Designing an antibody Fv against a Rhizobium DUF982 protein

The target is a DUF982 domain-containing protein from Rhizobium, and the sequence used here may be a single domain of it. The site combines its N-terminal loop with a neighbouring, mostly helical surface. The binder is an antibody Fv, numbered sequentially along each chain. All structures and changes in binding described here come from computation, not experiment.

Target sequence: MQWWKQPVIIKTNRLGERMVIESTEGATDFLLSHWPQNSSGYAFTAAKVVLLEAFDGKRQWPDARQALIAALNEANIAFSEG

Starting design: VH: QVQLQQSGPGLVKPSGTLSLTCAVSGASLSNSAYQSWVRQSPGRGLEWIGGIFFRVFTTYSPSLKSRVTMSVDQPKNQFSLHLTSVTAADTAVYYCARFDGRTVYWGQGTLVTVSS VL: DIQLTQSPSSLSVSVGDRVTITCRASQAIDYNLAWYQQKPGKAPKLLLYAADKLGSGVPSRFSGSGSGTDFTLTISSLQPEDFATYYCQHEHGPIFFGGGTKVEIK

Predicted starting complex, target first:
Amino acid sequence: MQWWKQPVIIKTNRLGERMVIESTEGATDFLLSHWPQNSSGYAFTAAKVVLLEAFDGKRQWPDARQALIAALNEANIAFSEG
Amino acid sequence: QVQLQQSGPGLVKPSGTLSLTCAVSGASLSNSAYQSWVRQSPGRGLEWIGGIFFRVFTTYSPSLKSRVTMSVDQPKNQFSLHLTSVTAADTAVYYCARFDGRTVYWGQGTLVTVSS
Amino acid sequence: DIQLTQSPSSLSVSVGDRVTITCRASQAIDYNLAWYQQKPGKAPKLLLYAADKLGSGVPSRFSGSGSGTDFTLTISSLQPEDFATYYCQHEHGPIFFGGGTKVEIK
């Protein structure tokens, strides 16, 4: 796991539920398996590239975290920064 | 409980293709996990081969990238490894693994021998 | 590629001994270093992750520390079940393992 020193806490549409993203692997899983339909754009596509580059060692966790945040903002998904 | 059961031939001819399958029980491959393959030989120790998220997002060891592919059979809840153009250097015990947050689940291991 | 060099390659110890194993990275890495325990004929088991965090069900006699290029695994009081081979592993990009340290009974 590429652990993040600062997580991203995603607020789901269910009452009181949240998902804590604390690794590049966790971010990848959320983006591929939990992303809402019809909420993908440029930032979503860019985030997939940045995550792949992080697994290749071309980028580090702060870049991956920022790319996830950009995709969340594009999709209007509520989150907080821990 | 999550269990990983490996299958595949233990003998492969040089220049052939090594093919292994890992069947997952107690968890769905479509749900939030990174599946990978690791091998171990007496001369090189543990070596990560690659991993796959769901069915589409793959990561591969730089040294094996040109010869390795991985895939998921979602109806069977199985994931597979294919390593082409094998030589004696590919003889090892192969393990499948599932990374689920802070927990790692392992298959039982399969000795694959590359010999004529 | 960032290589991991473990030392020693093996050691002979007695139950109750304090055991320290080192892992050195060829370049500075972040804290994303893990330690695995492996017994003969078994798959590896995660002991520590993120340099110093215990894996699930791992006894508190195991601890980790390290910064930059130098990392250590410590077993404060060796138990009979701790005779095994220990591997470090990083994920500063692709995954790499150290060469292992075999801990044997004296």
């Amino acid at each position: 796991m590429q652990w993040w020193k600062q997580p991203v806490i995603i607020k789901t549409n269910r009452l009181g539920e949240r998902m804590v993203i604390e690794s590049t692997e966790g971010a990848t899983d959320f983006l591929l398996s939990h992303w809402p339909q019809n909420s993908s754009g440029y930032a979503f596509t860019a985030a997939k590239v940045v995550l792949l580059e992080a697994f290749d060692g071309k980028r580090q966790w702060p870049d991956a975290r920022q790319a996830l945040i950009a995709a969340l903002n594009e999709a209007n998904i509520a989150f907080s920064e821990g | 409980q999550v269990q990983l059961q490996q299958s595949g031939p233990g003998l492969v001819k040089p220049s052939g293709t090594l093919s292994l399958t890992c069947a997952v029980s107690g968890a769905s491959l479509s749900n939030s996990a990174y599946q990978s393959w690791v091998r171990q030989s007496p001369g090189r120790g543990l070596e990560w081969i690659g991993g796959i998220f769901f069915r589409v997002f793959t990561t591969y060891s730089p040294s094996l990238k040109s010869r390795v592919t991985m895939s998921v059979d979602q109806p069977k809840n199985q994931f597979s490894l294919h390593l082409t153009s094998v030589t004696a250097a590919d003889t090892a015990v192969y393990y499948c693994a599932r990374f689920d947050g802070r927990t790692v689940y392992w298959g039982q291991g399969t000795l694959v021998t590359v010999s004529s | 590629d960032i290589q991991l060099t473990q030392s020693p390659s093996s050691l002979s110890v007695s139950v109750g001994d304090r055991v320290t194993i080192t892992c050195r990275a060829s370049q500075a890495i972040d804290y994303n270093l893990a330690w695995y325990q492996q017994k003969p004929g078994k798959a590896p088991k995660l002991l520590l992750y993120a340099a110093d965090k215990l894996g699930s069900g791992v006894p508190s006699r195991f601890s980790g520390s390290g910064s930059g290029t130098d990392f250590t695994l410590t077993i404060s009081s060796l138990q009979p079940e701790d005779f095994a081979t220990y591997y470090c592993q990083h994920e500063h990009g692709p995954i790499f393992f150290g060469g292992g340290t075999k801990v044997e009974i004296k």

At the start, the light chain meets the target's Met1, Gln2, Trp3 and Lys5 and reaches Gln60 and Trp61, while heavy-chain CDR-H2 lies over Glu25, Thr28, Leu32 and Phe55. Binder residues always carry a chain label below; the others belong to the target.

What happens when the starting design receives heavy-chain Y34W and light-chain N32Q/E91S/H92D?

Prediction: The combination ranks higher and becomes the best design so far. In CDR-H1, heavy-chain Tyr34 makes no lasting contact, whereas tryptophan hydrogen-bonds to the target's Glu25 and lies against Phe55. In CDR-L3, light-chain Ser91 removes a negative charge near Glu25, and light-chain Asp92 hydrogen-bonds to Gln2 where histidine bonded to Gln60. Light-chain Gln32, in CDR-L1, keeps asparagine's contacts with Gln2 and Trp3. These gains seem to outweigh losing the salt bridge from heavy-chain Arg102 to Glu22, but no single mutation can take the credit.

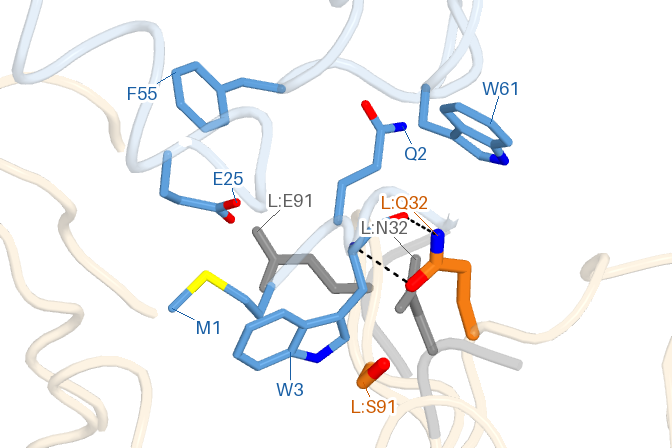
Light-chain N32Q/E91S near target Met1, Gln2, Trp3 and Glu25, with old side chains gray, new ones orange and target residues blue. Only one of the repeated predictions is pictured each time, with dashes for its possible hydrogen bonds; the text goes by what most predictions agree on, which may be fewer bonds.

How does heavy-chain D100N, in CDR-H3, affect this design?

Prediction: It is tolerated, with no clear gain, and is not kept. Aspartate only grazes the target's Met1 and asparagine makes no persistent contact, so the charge here probably matters little.

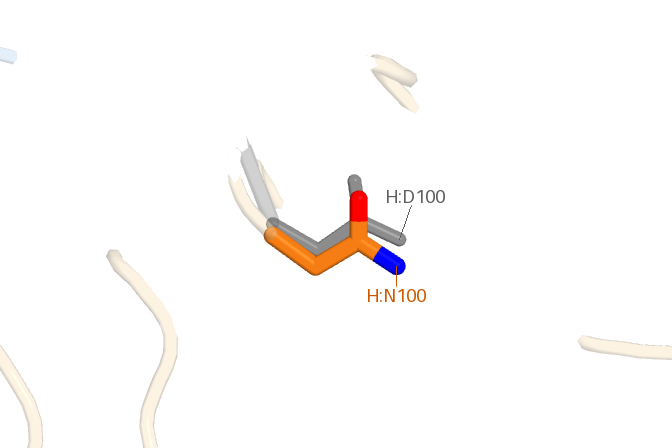
Heavy-chain D100N, with no target residue close enough to be drawn.

What about heavy-chain F57L together with light-chain Y31F/S91K/D92G?

Prediction: This design ranks lower and is set aside. In CDR-H2, heavy-chain Leu57 still touches the target's Phe55 but loses Thr28 and Leu52. In CDR-L1, light-chain Phe31 keeps tyrosine's packing without its hydrogen bonds to Trp61 and the backbone of Trp3 and Lys5. Light-chain Lys91 adds contact with Trp3, while light-chain Gly92 gives up the bond to Gln2. This design alone cannot show which mutation is responsible.

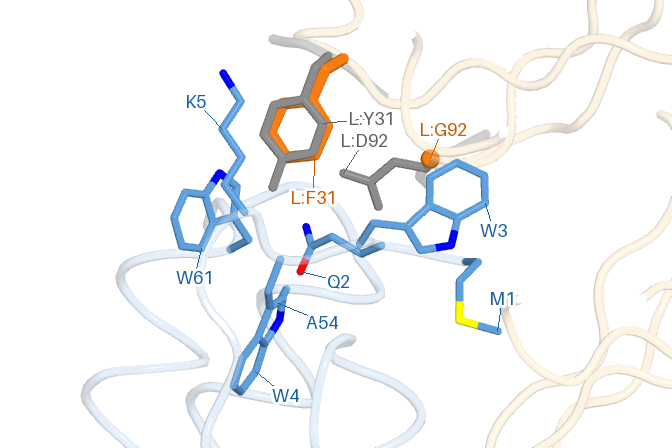
Light-chain Y31F/D92G near target Gln2, Trp3, Lys5 and Trp61.

What does light-chain A50F do in CDR-L2?

Prediction: It impairs binding and is dropped. Alanine rests against the target's Trp3, and phenylalanine reaches Lys5 too. However, light-chain Tyr31 loses its packing against Trp3 and its hydrogen bonds to the Trp3 and Lys5 backbone, suggesting that the added ring crowds a neighbour.

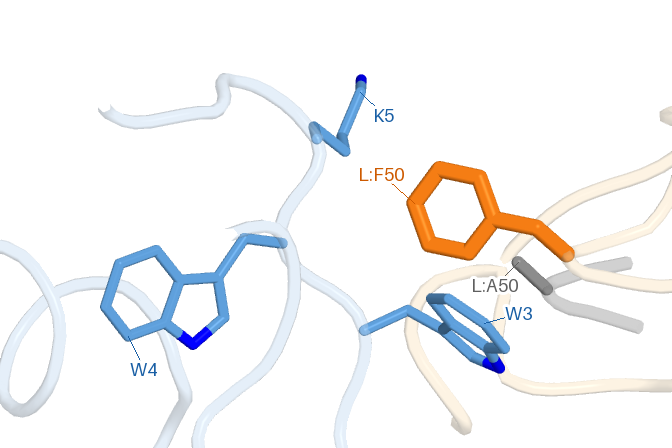
Light-chain A50F beside target Trp3, Trp4 and Lys5.

How does the design respond to light-chain D92S?

Prediction: Its rank is essentially unchanged, so aspartate stays. Serine loses the hydrogen bond to the target's Gln2 and only brushes Gln2 and Gln60. The backbone of light-chain Ser91 switches its bond from Met1 to Gln2, which may compensate.

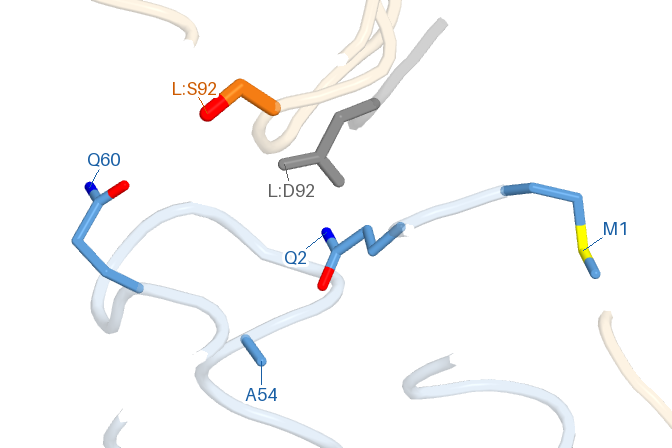
Light-chain D92S near target Met1, Gln2 and Gln60.

And with light-chain D92Q at the same position?

Prediction: Glutamine is tolerated without an advantage and is not adopted. The longer side chain leaves the target's Gln2 to hydrogen-bond with the backbone of Arg59, and light-chain Ser91 again bonds to Gln2. The position appears to accept several polar arrangements.

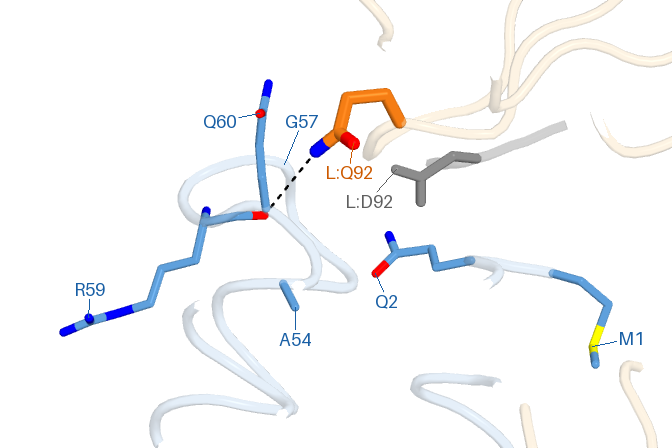
Light-chain D92Q near target Gln2, Arg59 and Gln60.

What is the effect of heavy-chain F57L alone?

Prediction: The mutation is damaging, and phenylalanine is retained. The ring spans the target's Thr28, Leu52 and Phe55, while leucine reaches only Phe55. Poorer coverage of this largely nonpolar patch is the likely cost, and it may also have contributed to the earlier combination's lower rank.

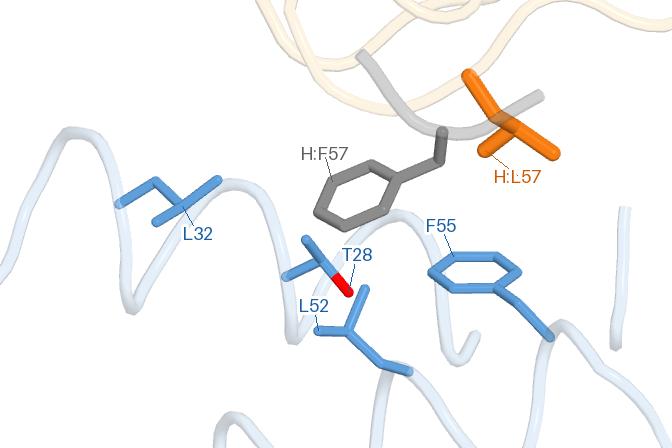
Heavy-chain F57L with target Thr28, Leu32, Leu52 and Phe55.

What follows from heavy-chain W34F, which exchanges one aromatic residue for another?

Prediction: The design ranks far lower and is discarded. Tryptophan hydrogen-bonds to the target's Glu25 and presses against both Glu25 and Phe55; with phenylalanine, the complex cannot be modelled reliably. Phenylalanine is smaller and lacks the indole NH, so lost bulk and a lost donor are both plausible causes.

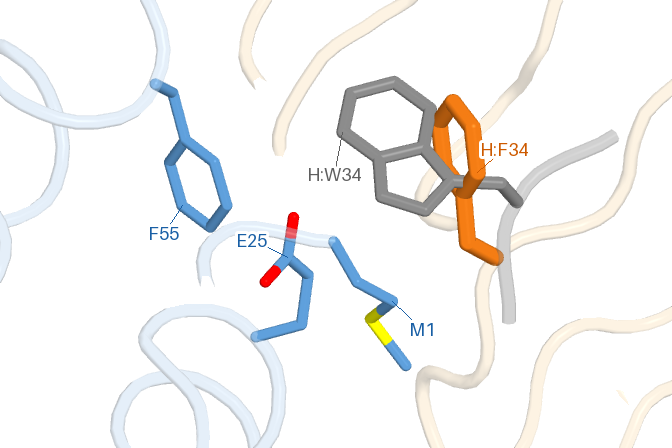
Heavy-chain W34F near target Met1, Glu25 and Phe55.

How does light-chain S91Y fare?

Prediction: It is severely damaging and is not kept. Serine makes a backbone-to-backbone hydrogen bond with the target's Met1, as lysine does, but tyrosine leaves the binder's placement uncertain. A rigid, bulky ring may not fit so near the N-terminus, although there are no dependable contacts to confirm this.

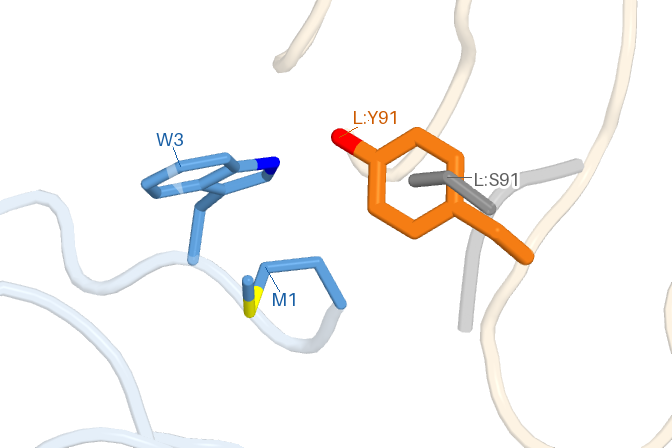
Light-chain S91Y, laid onto the earlier design's pose, near target Met1 and Trp3.

What happens with heavy-chain S32P in CDR-H1?

Prediction: The design ranks about level, and serine stays. Both residues lie against the target's Asp29, so the hydroxyl seems dispensable. The binder shifts, with light-chain Ala50 gaining a backbone hydrogen bond to Lys5 and heavy-chain Phe57 losing Thr28.

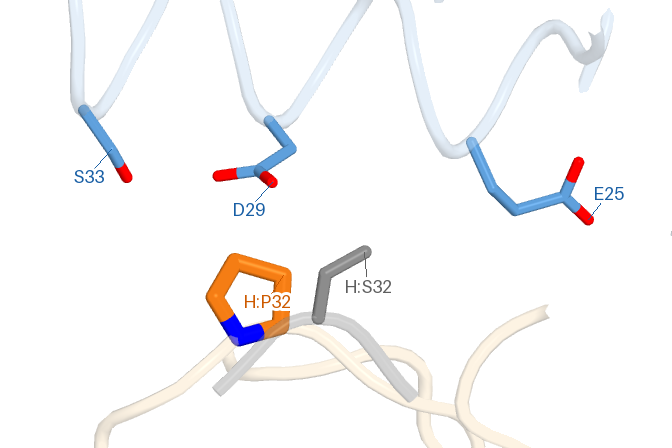
Heavy-chain S32P near target Glu25, Asp29 and Ser33.

What about proline in CDR-L2, with light-chain A50P?

Prediction: This mutation is tolerated but brings no benefit, so it is left out. Proline sits against the target's Trp3 as alanine does and, unlike phenylalanine, leaves the contacts of light-chain Tyr31 intact. A compact side chain seems to suit this space.

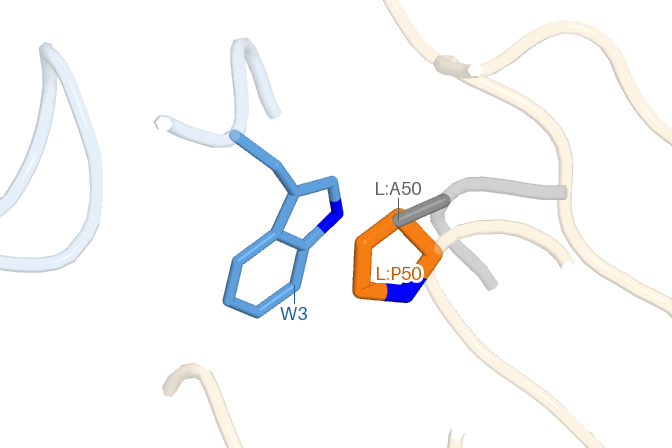
Light-chain A50P beside target Trp3.

How do heavy-chain T59D/D100N and light-chain Q32S/Y49H perform together?

Prediction: They strongly impair binding and are all dropped. No trustworthy arrangement of the complex emerges. Beforehand, light-chain Gln32 and the framework residue light-chain Tyr49 both contact the target's Trp3, so shrinking them could weaken that hold. Heavy-chain T59D, in CDR-H2, puts a charge at the edge of the nonpolar Phe55. Heavy-chain D100N is tolerated alone, which points toward the others without singling one out.

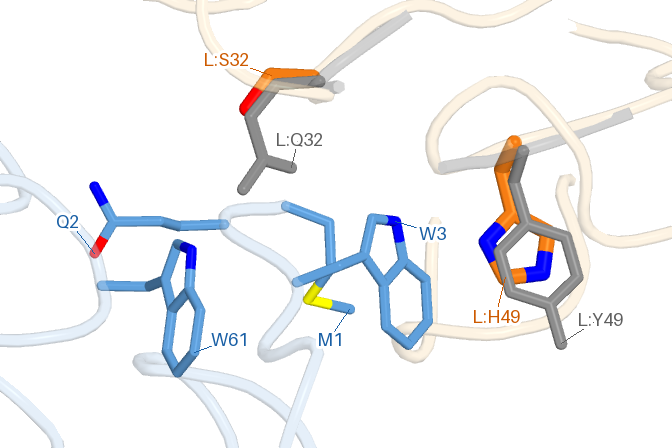
Light-chain Q32S/Y49H, laid onto the earlier design's pose, near target Gln2, Trp3 and Trp61.

What if light-chain Q32N/S91E restores the starting residues at these positions?

Prediction: The pair ranks lower and is not carried forward. Light-chain Asn32 only skims the target's first residues, losing glutamine's packing against Gln2 and Trp3 and its bond to the Trp3 backbone. Light-chain Glu91 keeps the Met1 backbone bond and adds a hydrogen bond to Trp3. The looser fit of asparagine is a plausible cause, but the effects are not separated here.

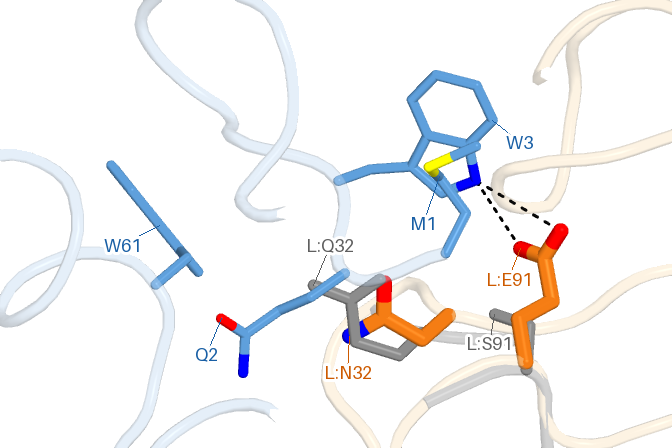
Light-chain Q32N/S91E near target Met1, Gln2 and Trp3.

What does heavy-chain F54L do in CDR-H2?

Prediction: It improves binding, and this becomes the best design so far. Phenylalanine and leucine both rest against the target's Asp29, so the contacts do not explain the gain. A smaller, more flexible side chain may simply settle more easily on this polar stretch of helix.

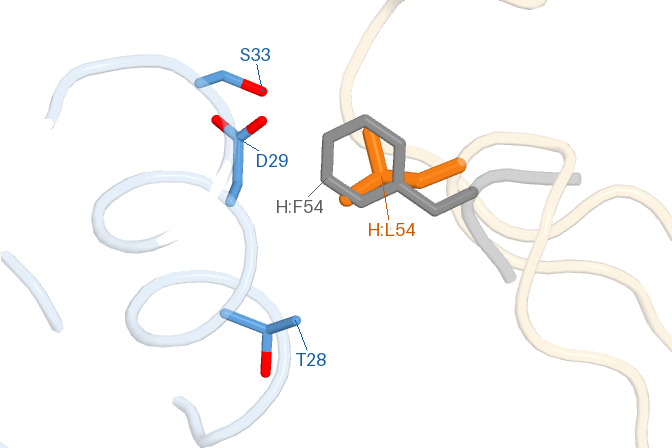
Heavy-chain F54L near target Thr28, Asp29 and Ser33.

With heavy-chain Leu54 in place, how does light-chain Q32N fare alone?

Prediction: It is damaging, so glutamine remains. Asparagine still hydrogen-bonds to the backbone of the target's Trp3 but no longer nestles against Gln2 and Trp3. Glutamine's extra methylene probably lets it bond and pack at once, consistent with the result for light-chain Q32N/S91E.

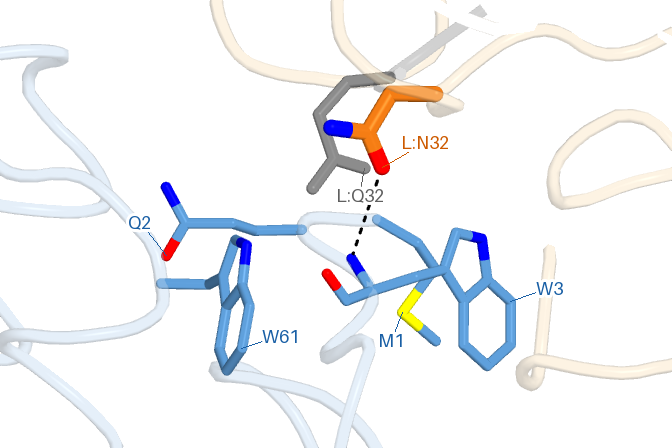
Light-chain Q32N near target Met1, Gln2 and Trp3.

What is the effect of heavy-chain W34I?

Prediction: The design ranks much lower and is set aside. Isoleucine touches the target's Met1 and Glu25 but loses the hydrogen bond to Glu25 and the contact with Phe55. Heavy-chain Phe57 also loses Thr28 and Leu32, and new polar contacts with Asp29 and Lys5 do not compensate. Taken with the phenylalanine result, this suggests that hydrophobicity alone is insufficient here.

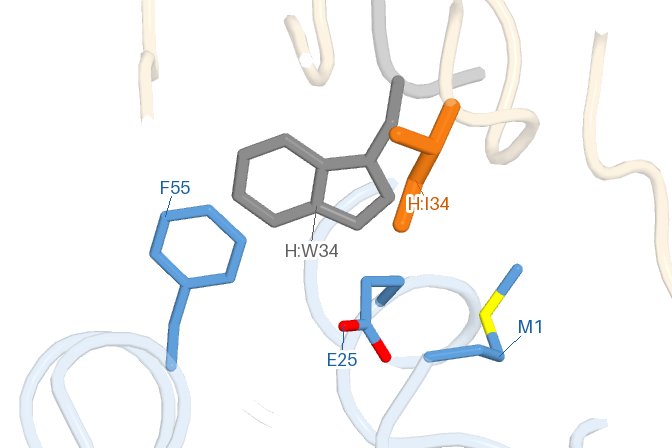
Heavy-chain W34I near target Met1, Glu25 and Phe55.

What happens when light-chain Y31F is made alone?

Prediction: It is advantageous and joins the best design so far. Phenylalanine gives up tyrosine's hydrogen bonds to the target's Trp61 and the Trp3 and Lys5 backbone, yet keeps its packing against all of them and adds Trp4. Among these tryptophans, a snug nonpolar ring seems worth more than the hydroxyl. The earlier combination containing this mutation may have masked its benefit.

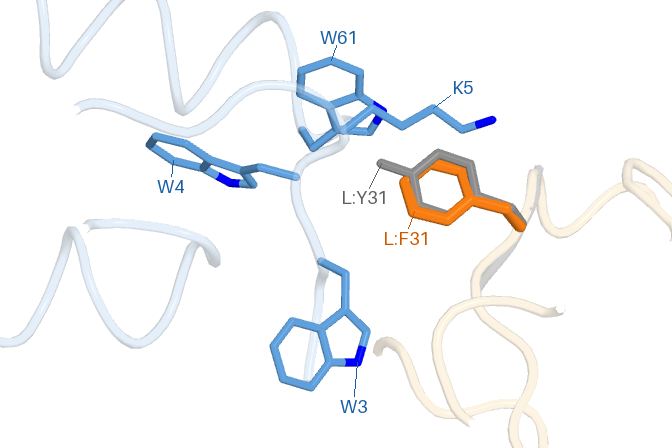
Light-chain Y31F among target Trp3, Trp4, Lys5 and Trp61.

How does heavy-chain V56R/F57I, in CDR-H2, compare with that design?

Prediction: The pair ranks higher and is kept. Heavy-chain Val56 has no lasting contact, whereas arginine lies against the target's Leu32, presumably through its long aliphatic stem. Heavy-chain Phe57 touches Thr28, Leu32 and Leu52 in the preceding design, while isoleucine covers Leu52 and Phe55. The new residues appear to share the patch, and isoleucine retains the Leu52 contact that leucine loses. Neither mutation is tested alone, so the gain belongs to the pair.

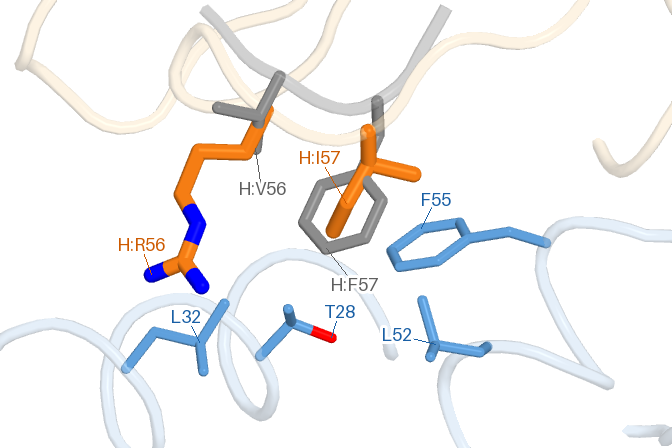
Heavy-chain V56R/F57I with target Thr28, Leu32, Leu52 and Phe55.

This design is the best overall, carrying heavy-chain Y34W/F54L/V56R/F57I and light-chain Y31F/N32Q/E91S/H92D. It ranks far higher than the start, and its interface is predicted with confidence.

Final design: VH: QVQLQQSGPGLVKPSGTLSLTCAVSGASLSNSAWQSWVRQSPGRGLEWIGGIFLRRITTYSPSLKSRVTMSVDQPKNQFSLHLTSVTAADTAVYYCARFDGRTVYWGQGTLVTVSS VL: DIQLTQSPSSLSVSVGDRVTITCRASQAIDFQLAWYQQKPGKAPKLLLYAADKLGSGVPSRFSGSGSGTDFTLTISSLQPEDFATYYCQHSDGPIFFGGGTKVEIK

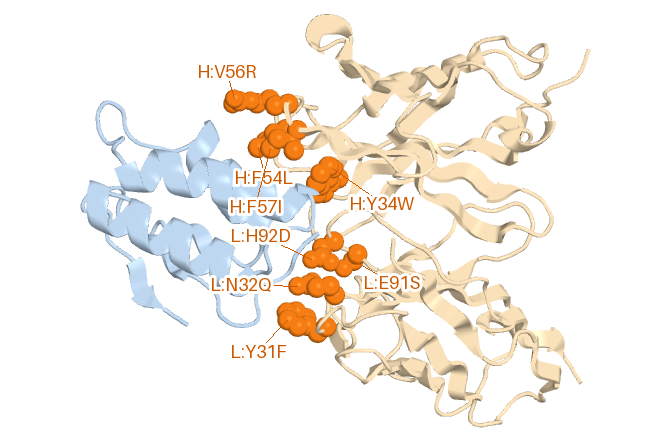
The whole final complex, with the target pale blue, the binder pale orange and side chains that differ from the start as orange spheres.

On the target's helical surface, the predictions favor tryptophan at heavy-chain 34, able both to donate a hydrogen bond to Glu25 and to reach Phe55, alongside the unchanged heavy-chain Phe53. They prefer leucine to phenylalanine at heavy-chain 54, beside Asp29, and favor broad coverage of Leu32, Leu52 and Phe55, best achieved here by heavy-chain Arg56 and Ile57 together.

Around the target's N-terminal loop, they favor close packing against Trp3: phenylalanine at light-chain 31, glutamine at light-chain 32 and a compact residue at light-chain 50, with light-chain Tyr49 left in place. Serine serves at light-chain 91, beside Met1, while light-chain 92, heavy-chain 32 and heavy-chain 100 allow some latitude. The predictions argue against phenylalanine or isoleucine at heavy-chain 34, a lone change to leucine at heavy-chain 57, a shorter side chain at light-chain 32, and bulky aromatic rings at light-chain 50 or 91.